Side-chain replacements in a minibinder against a CRM domain-containing protein

The target was a CRM domain-containing protein: MLVWLYERCKEIPMALTKKQIKQLRAMANSLKPLFYVGKNDLTESAVNQADETIEKHELIKCAVQDGSGLTAKEAAAELAEQLNAEVVQSIGNRFVLFRRSRRDDVEHIRLVRE

The starting minibinder was: DLLADLRRRFEKMAAGHSPRQRRKMRAMFADFQEHVEEDDFDDEEMMLAWDMFQGSMQDMLAQMEAAEQ

Predicted starting complex, target first:
Amino acid sequence: MLVWLYERCKEIPMALTKKQIKQLRAMANSLKPLFYVGKNDLTESAVNQADETIEKHELIKCAVQDGSGLTAKEAAAELAEQLNAEVVQSIGNRFVLFRRSRRDDVEHIRLVRE
Amino acid sequence: DLLADLRRRFEKMAAGHSPRQRRKMRAMFADFQEHVEEDDFDDEEMMLAWDMFQGSMQDMLAQMEAAEQ
């Protein structure tokens, strides 16, 4: 039991460094939102769509539409948790998520060391 | 001071909008300023946040214009 729990914690994604967050924020600056949180909030279908999008792009900009029951901060936290992704930034109704893709056929972002 | 410069840019931009639009724009700027101050952003962090704020503001303005039609 305790060994199994230890191994699950060990598999938690490593947090991004401050320098890596600045890198990702700069890269995200030119992105347009690829995923929108609508008035139905984060349905299973919406999360699955976001999962496909982030697996393809690694770094995605998202936006919360008017009428959603979630603030952008709440949406970013919830979606990041469900996707096992990191929140890079959240300002106004927009937020940015990052997750390393396991696919070999996508362009991987090369994170700076430190 | 960069935040003072960004406030001046914001006010110049807001002047071209209706009073209803300006109220929402100012509420968004106040929130942006709070983020910058609470997290003690350096200049690079502030400029990246500013660019994202502009995107968020454009979204809000577009939604307001669509609702009027």

All structures and outcomes described here were computed, and none was measured in an experiment.

The first design carried D59Q. Asp59, on the binder's third helix, formed a salt bridge with target Arg94 and lay against target Asn93, to which it was hydrogen-bonded. Due to D59Q, the predicted interaction was undermined, and the starting design remained the running best. The variant could not be placed reliably on the target. Glutamine can still hydrogen-bond but has no charge, so losing the pairing with Arg94 may have contributed.

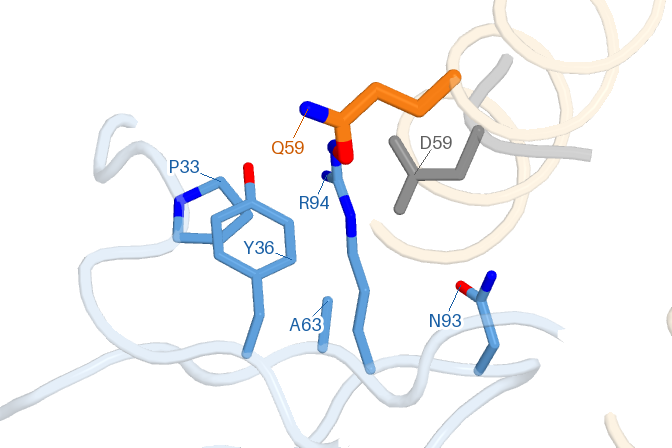
D59Q, with the old side chain in gray, the new one in orange, and target residues including Asn93 and Arg94 in blue. Throughout, dashed lines are the polar contacts of just the one model drawn; a bond that most other predictions lack is treated as absent in the text.

M52D replaced a methionine on the same helix that nestled against the target's strand residues Gln89, Ile91, Arg94, Phe95 and Val96. With M52D, the binder was predicted to grip the target worse. Its position was uncertain, but a short carboxylate is costly to strip of water and probably covered this largely nonpolar patch poorly.

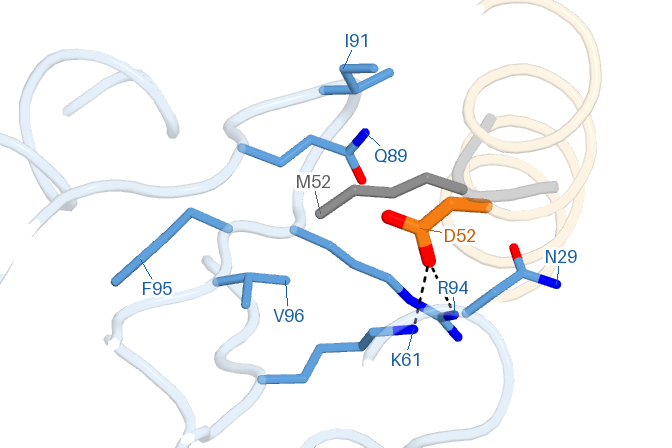
M52D beside target Gln89, Ile91, Arg94, Phe95 and Val96.

M52Y offered the same patch an aromatic ring in place of the methionine. After this replacement, the binder was expected to lose affinity relative to the running best. No dependable arrangement of the complex emerged. My reading is that nonpolar surface alone was not enough, and that a rigid ring with a hydroxyl could not follow the target's contours as flexible methionine did.

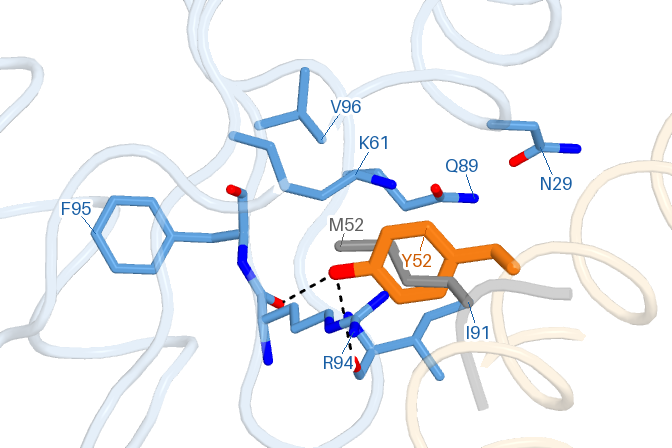
M52Y with target Gln89, Ile91, Phe95 and Val96.

D51K+M52D+S56H changed three residues on the third helix. Asp51 only grazed target Asn29, and Met52 covered the strand patch. Ser56 sat against target Gly92 and hydrogen-bonded to the backbone of Ile91, Asn93 and Arg94, as well as to the Asn93 side chain. Applied to this binder, the combination was predicted to be detrimental to binding. The new contacts were unresolved and the blame cannot be divided, although M52D had already been unfavorable alone.

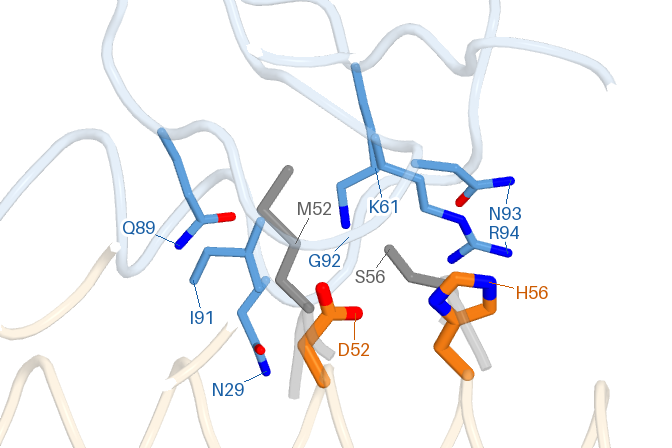
M52D and S56H with target Gln89, Ile91, Gly92, Asn93 and Arg94.

Next came D42P+A49G+S56K. Asp42, in the loop before the binder's third helix, paired with target Lys22, while Ala49 touched target Ile91 and Ser56 held the target's loop around Gly92. This variant looked, in the prediction, like a far worse binder than the running best, and it had no well-defined position on the target. Any of the three could have contributed: proline removes the charge and constrains the loop, glycine tends to loosen a helix, and lysine is long for the space serine occupied.

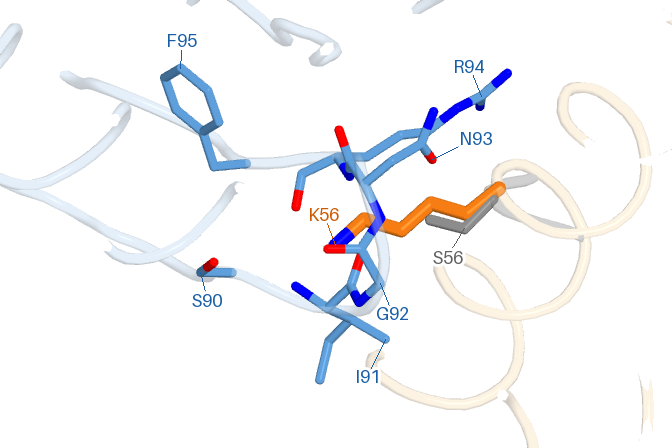
S56K, with the variant laid onto the earlier design's pose, near target Ile91, Gly92, Asn93 and Arg94.

D59E lengthened by one methylene the binder's acid that met target Asn93 and Arg94. The modelled interaction was weakened as a result, and the geometry of the complex was left in doubt. Since the charge was preserved, this position probably also depended on aspartate's particular reach.

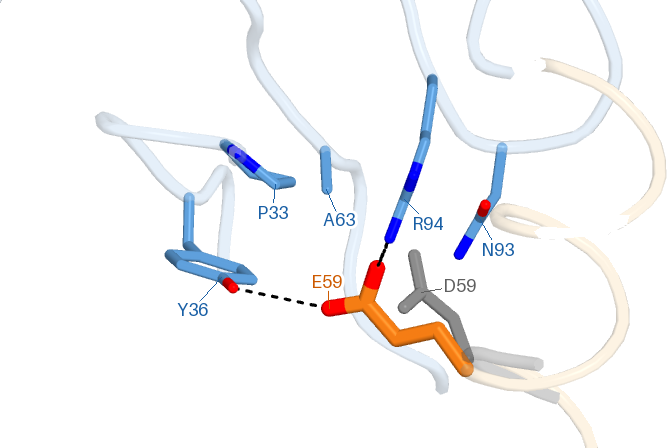
D59E near target Ala63, Asn93 and Arg94.

E45D shortened an acid near the start of the third helix, where Glu45 leaned on target Lys22 and formed a salt bridge with Arg25. With E45D, the binder was computed to grip the target about the same, and the replacement was not carried forward. Asp45 still touched Lys22 and now made its salt bridge there. Trading one basic partner for another on the same target helix apparently cost little.

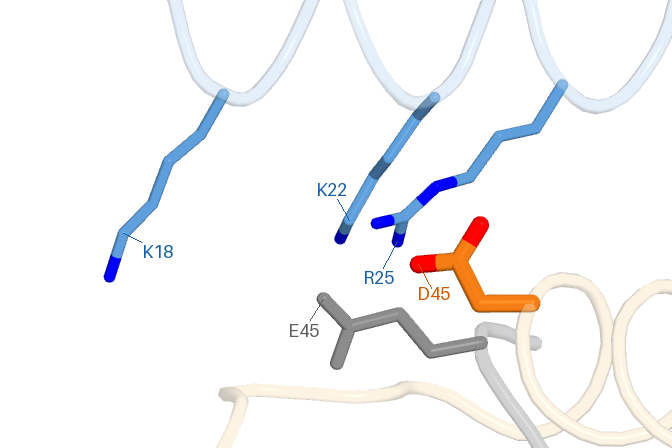
E45D with target Lys18, Lys22 and Arg25.

D59Y put a bulky ring where the binder's aspartate had engaged target Asn93 and Arg94. After D59Y, predicted affinity fell below that of the running best. The model gave no trustworthy contacts, but tyrosine has neither the charge nor the compactness that seemed to suit this site.

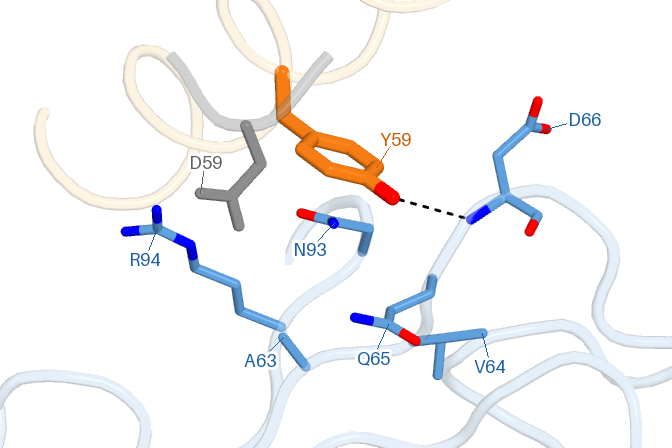
D59Y near target Gln65, Asp66, Asn93 and Arg94.

M28Y lay on the binder's second helix, where Met28 had no consistent contact with the target. This replacement was predicted to be beneficial for binding, and the design became the running best. Tyr28 rested on target Gly92, and binder Asp31 gained a hydrogen bond to that glycine's backbone. Glycine leaves the main chain exposed for a flat ring to lie on, which plausibly helped the second helix engage the loop.

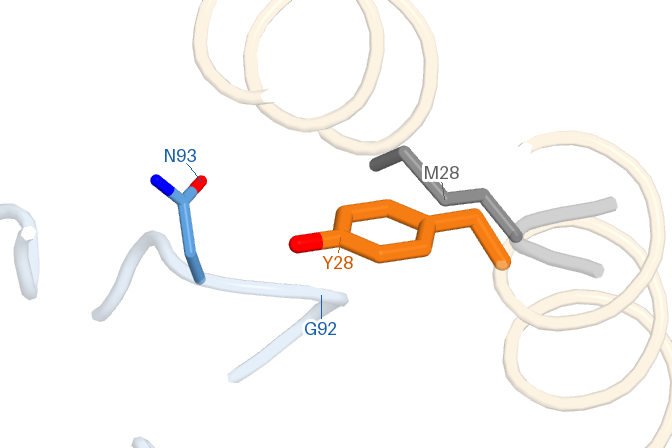
M28Y beside target Gly92 and Asn93.

On the Tyr28 background, S56L replaced the serine that hydrogen-bonded to the backbone of target Ile91, Asn93 and Arg94. The S56L variant was modelled as a far worse binder than the running best, and could not be seated with any certainty. Leucine has no hydroxyl and takes more room, so it probably both removed those bonds and crowded the loop. Crowding would also fit the earlier combinations containing histidine or lysine here.

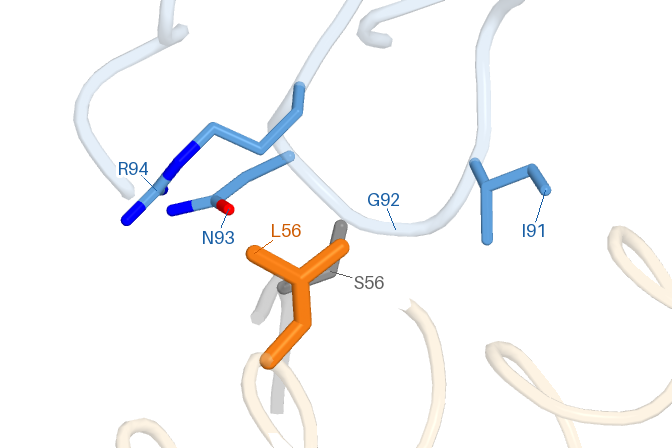
S56L with target Ile91, Gly92, Asn93 and Arg94.

E45W replaced Glu45, which in the running best simply lay against target Lys22. Due to E45W, the computed interaction was severely undermined. Trp45 lay against target Arg25 instead, and binder Asp31 picked up a salt bridge with target Lys73. These contacts do not explain so large a loss, though an acid, whether glutamate or aspartate, may suit this basic surface better than a large neutral ring.

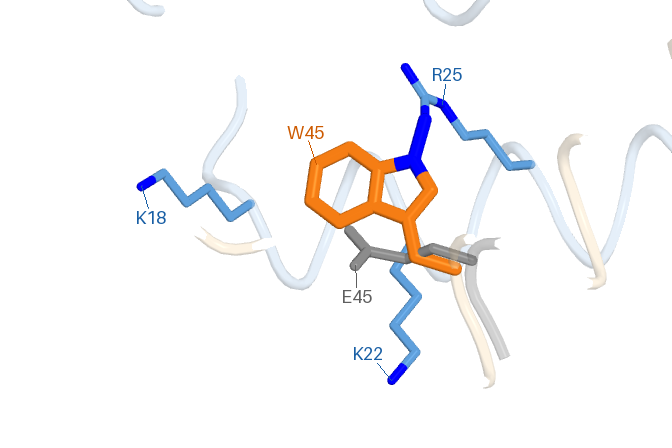
E45W with target Lys18, Lys22 and Arg25.

L48I altered the third-helix leucine that sat against Arg25, Ala26 and Asn29 on the target's helix. With L48I, the binder was predicted to grip the target better, and Ile48 joined Tyr28 in the running best. Isoleucine touched the same residues, so no new partner accounts for the gain. Branching closer to the backbone may have given a snugger fit.

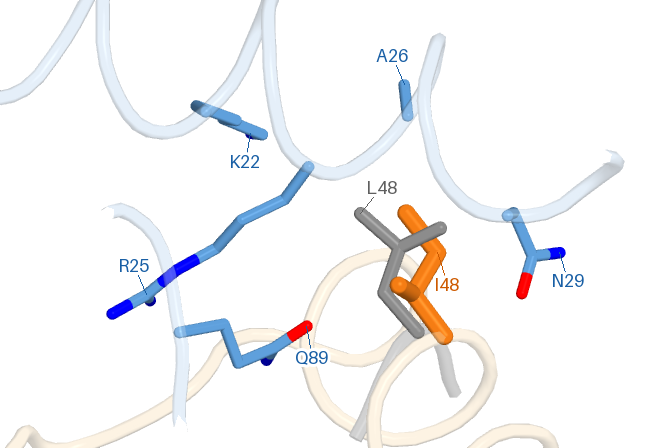
L48I beside target Arg25, Ala26 and Asn29.

D39S+D42L+D59S exchanged three of the binder's acids. Asp39 on the second helix had no regular partner, Asp42 paired with target Lys22, and Asp59 bonded to target Asn93 and Arg94. After these replacements, the binder showed a large loss in predicted affinity relative to the running best. Neither Ser39 nor Leu42 kept in contact with the target, and Ser59 only brushed Asn93 and Arg94. Binder His35 also moved its hydrogen bond from the backbone of target Ser90 to Gln89. Losing both salt bridges is the likeliest cause, though the effects cannot be separated.

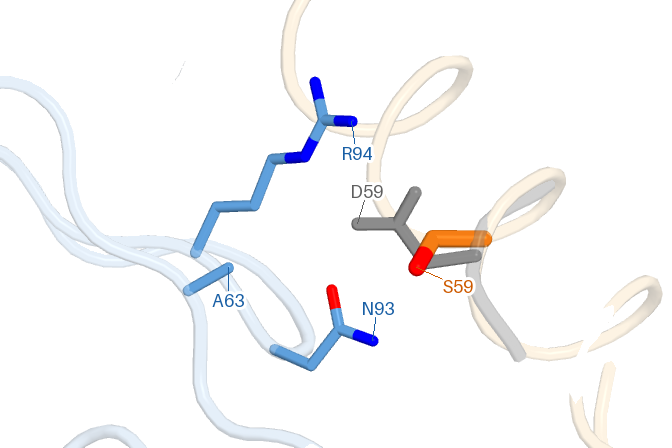
D59S with target Ala63, Asn93 and Arg94.

In K24R+D39E+D51N, the second-helix residues Lys24 and Asp39 had no lasting target contacts, while Asp51 by now touched and hydrogen-bonded to target Asn29. Applied together, the replacements were predicted to benefit binding, and all three entered the running best. Arg24 formed a salt bridge with target Asp66, Glu39 formed one with target Arg25, and Asn51 kept the hydrogen bond to Asn29. The longer side chains at 24 and 39 probably brought existing charges within reach of partners, but no single replacement can take the credit.

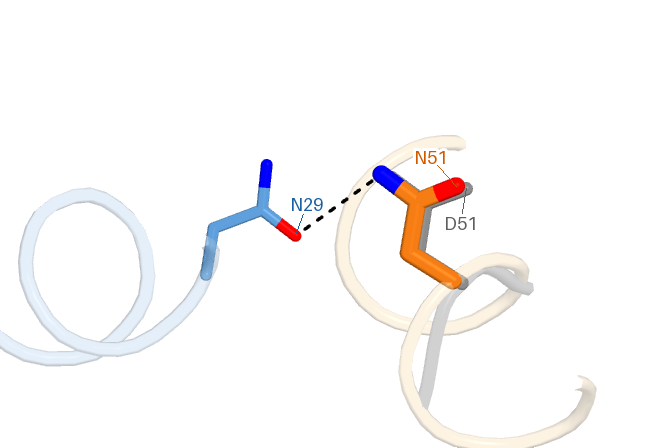
D51N beside target Asn29.

M52D was then made on this new background, where Met52 still covered target Gln89, Ile91, Arg94, Phe95 and Val96. The variant looked like a worse binder than the running best in the model. Asp52 formed a salt bridge with target Lys61, hydrogen-bonded to Gln89 and touched Ile91, but no longer reached Arg94, Phe95 or Val96. Binder Ala49 gained contact with Ile91, while Asp59 lost its hydrogen bond to target Asn93. The new polar bonds apparently did not repay the lost nonpolar burial.

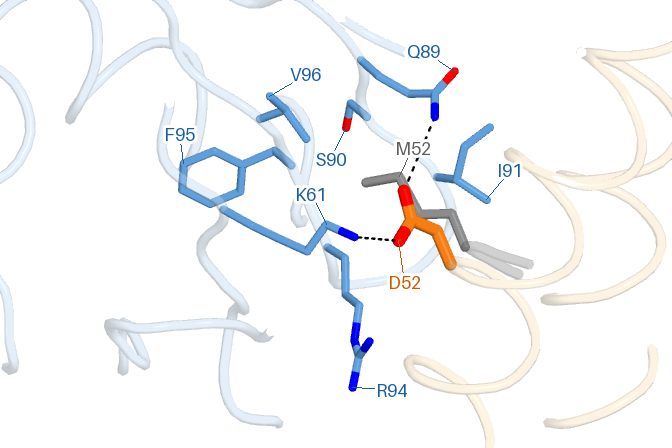
M52D with target Lys61, Gln89, Ile91, Phe95 and Val96.

R7K+H35Y+M52D combined that replacement of Met52 with two others. Arg7, on the binder's first helix, had no stable target contact, while His35 on the second touched target Ile91 and hydrogen-bonded to the Ser90 backbone. Owing to this combination, the predicted interaction was greatly weakened. Lys7 remained unengaged, Tyr35 hydrogen-bonded to target Arg25 and lay against Gln89 and Ile91, and Asp52 again met Lys61, Gln89 and Ile91. Binder Phe41 and Glu45 also engaged Arg25, but Asp31 lost its bond to target Gly92. Removing methionine probably contributed, though the contacts do not clearly explain the size of the drop.

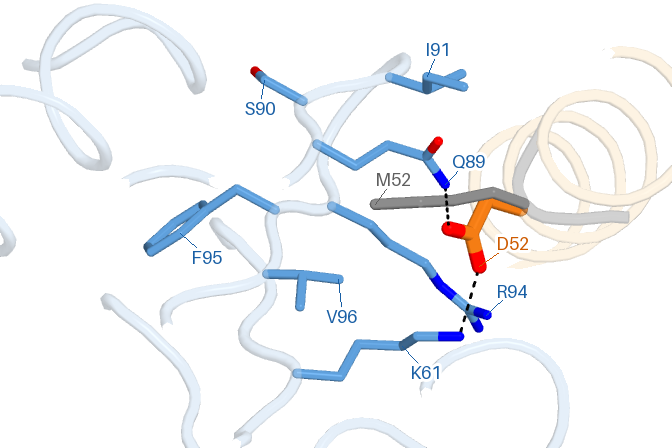
M52D in R7K+H35Y+M52D, with target Lys61, Gln89 and Ile91.

H35Y+F41Y+M52D changed the same histidine and methionine facing the target's strands, along with Phe41, a binder loop residue that skimmed target Arg25 and Gln89. With these replacements, the binder was expected to grip the target worse. Tyr35 kept the Ser90 backbone bond, Tyr41 hydrogen-bonded to Arg25 and Gln89, and Asp52 paired with target Lys61 and Arg94. Other gains included a salt bridge from binder Asp40 to target Lys18. However, binder Asp31, Ser56 and Asp59 lost hydrogen bonds to target Gly92, Arg94 and Asn93, respectively. I suspect the additions could not offset the missing methionine and a looser hold on that loop.

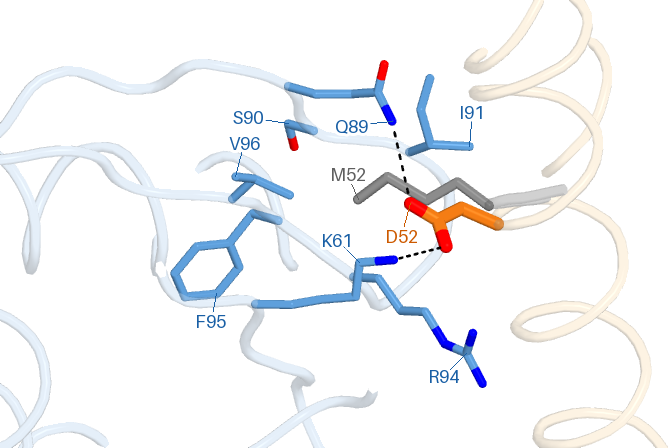
M52D in H35Y+F41Y+M52D, with target Lys61, Gln89, Ile91 and Arg94.

D42Q put a neutral amide in place of the binder's loop aspartate that paired with target Lys22. After D42Q, the binder showed a loss in computed affinity relative to the running best. Gln42 made only glancing contact with Lys22, and binder Asp59 lost its hydrogen bond to target Asn93. The charge at 42 therefore seemed to matter, consistent with the combinations that placed proline or leucine there.

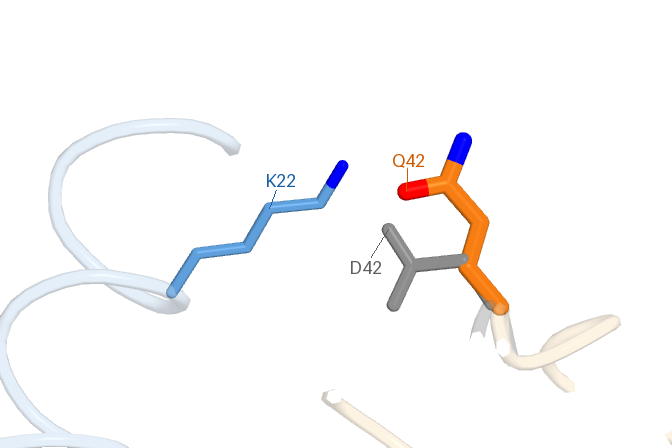
D42Q beside target Lys22.

The best design overall carried K24R+M28Y+D39E+L48I+D51N. It was predicted to bind far better than the start, and its interface was modelled with confidence.

Its sequence was: DLLADLRRRFEKMAAGHSPRQRRRMRAYFADFQEHVEEEDFDDEEMMIAWNMFQGSMQDMLAQMEAAEQ

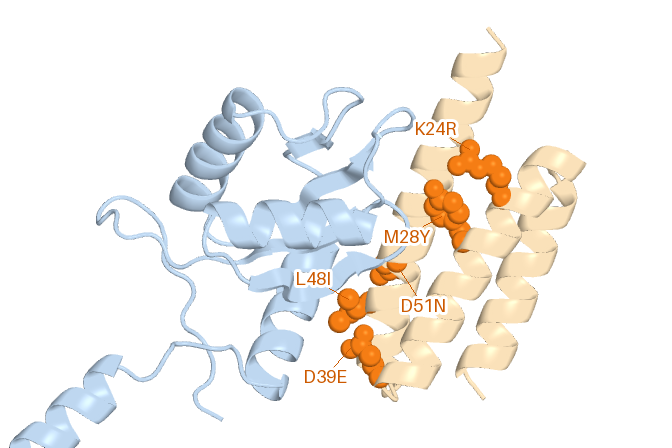
The whole final complex, with the target in pale blue, the binder in pale orange, and side chains that differ from the start as orange spheres.

At the center of this interface, the predictions favored a flexible nonpolar side chain on the target's strands and short polar ones at the loop between them. Binder Met52 covered the patch around target Ile91, Phe95 and Val96, Ser56 bonded to the loop's backbone, and Asp59 met Asn93 and Arg94. The binder's second helix added a tyrosine at 28 against target Gly92, supported by backbone hydrogen bonds from Asp31 and His35. Against the target's helix, isoleucine was preferred to leucine at binder position 48.

Around that center, the predictions favored complementary charges: aspartate at binder position 42 and either acid at 45, facing target Lys22. Binder Arg24, Glu39 and Asn51 were favored as a group, meeting target Asp66, Arg25 and Asn29, respectively. The changes to avoid were aspartate or tyrosine at 52, bulk at 56, a longer or neutral residue at 59, loss of the charge at 42, and tryptophan at 45. Extra polar contacts did not restore predicted binding in any design that gave up Met52.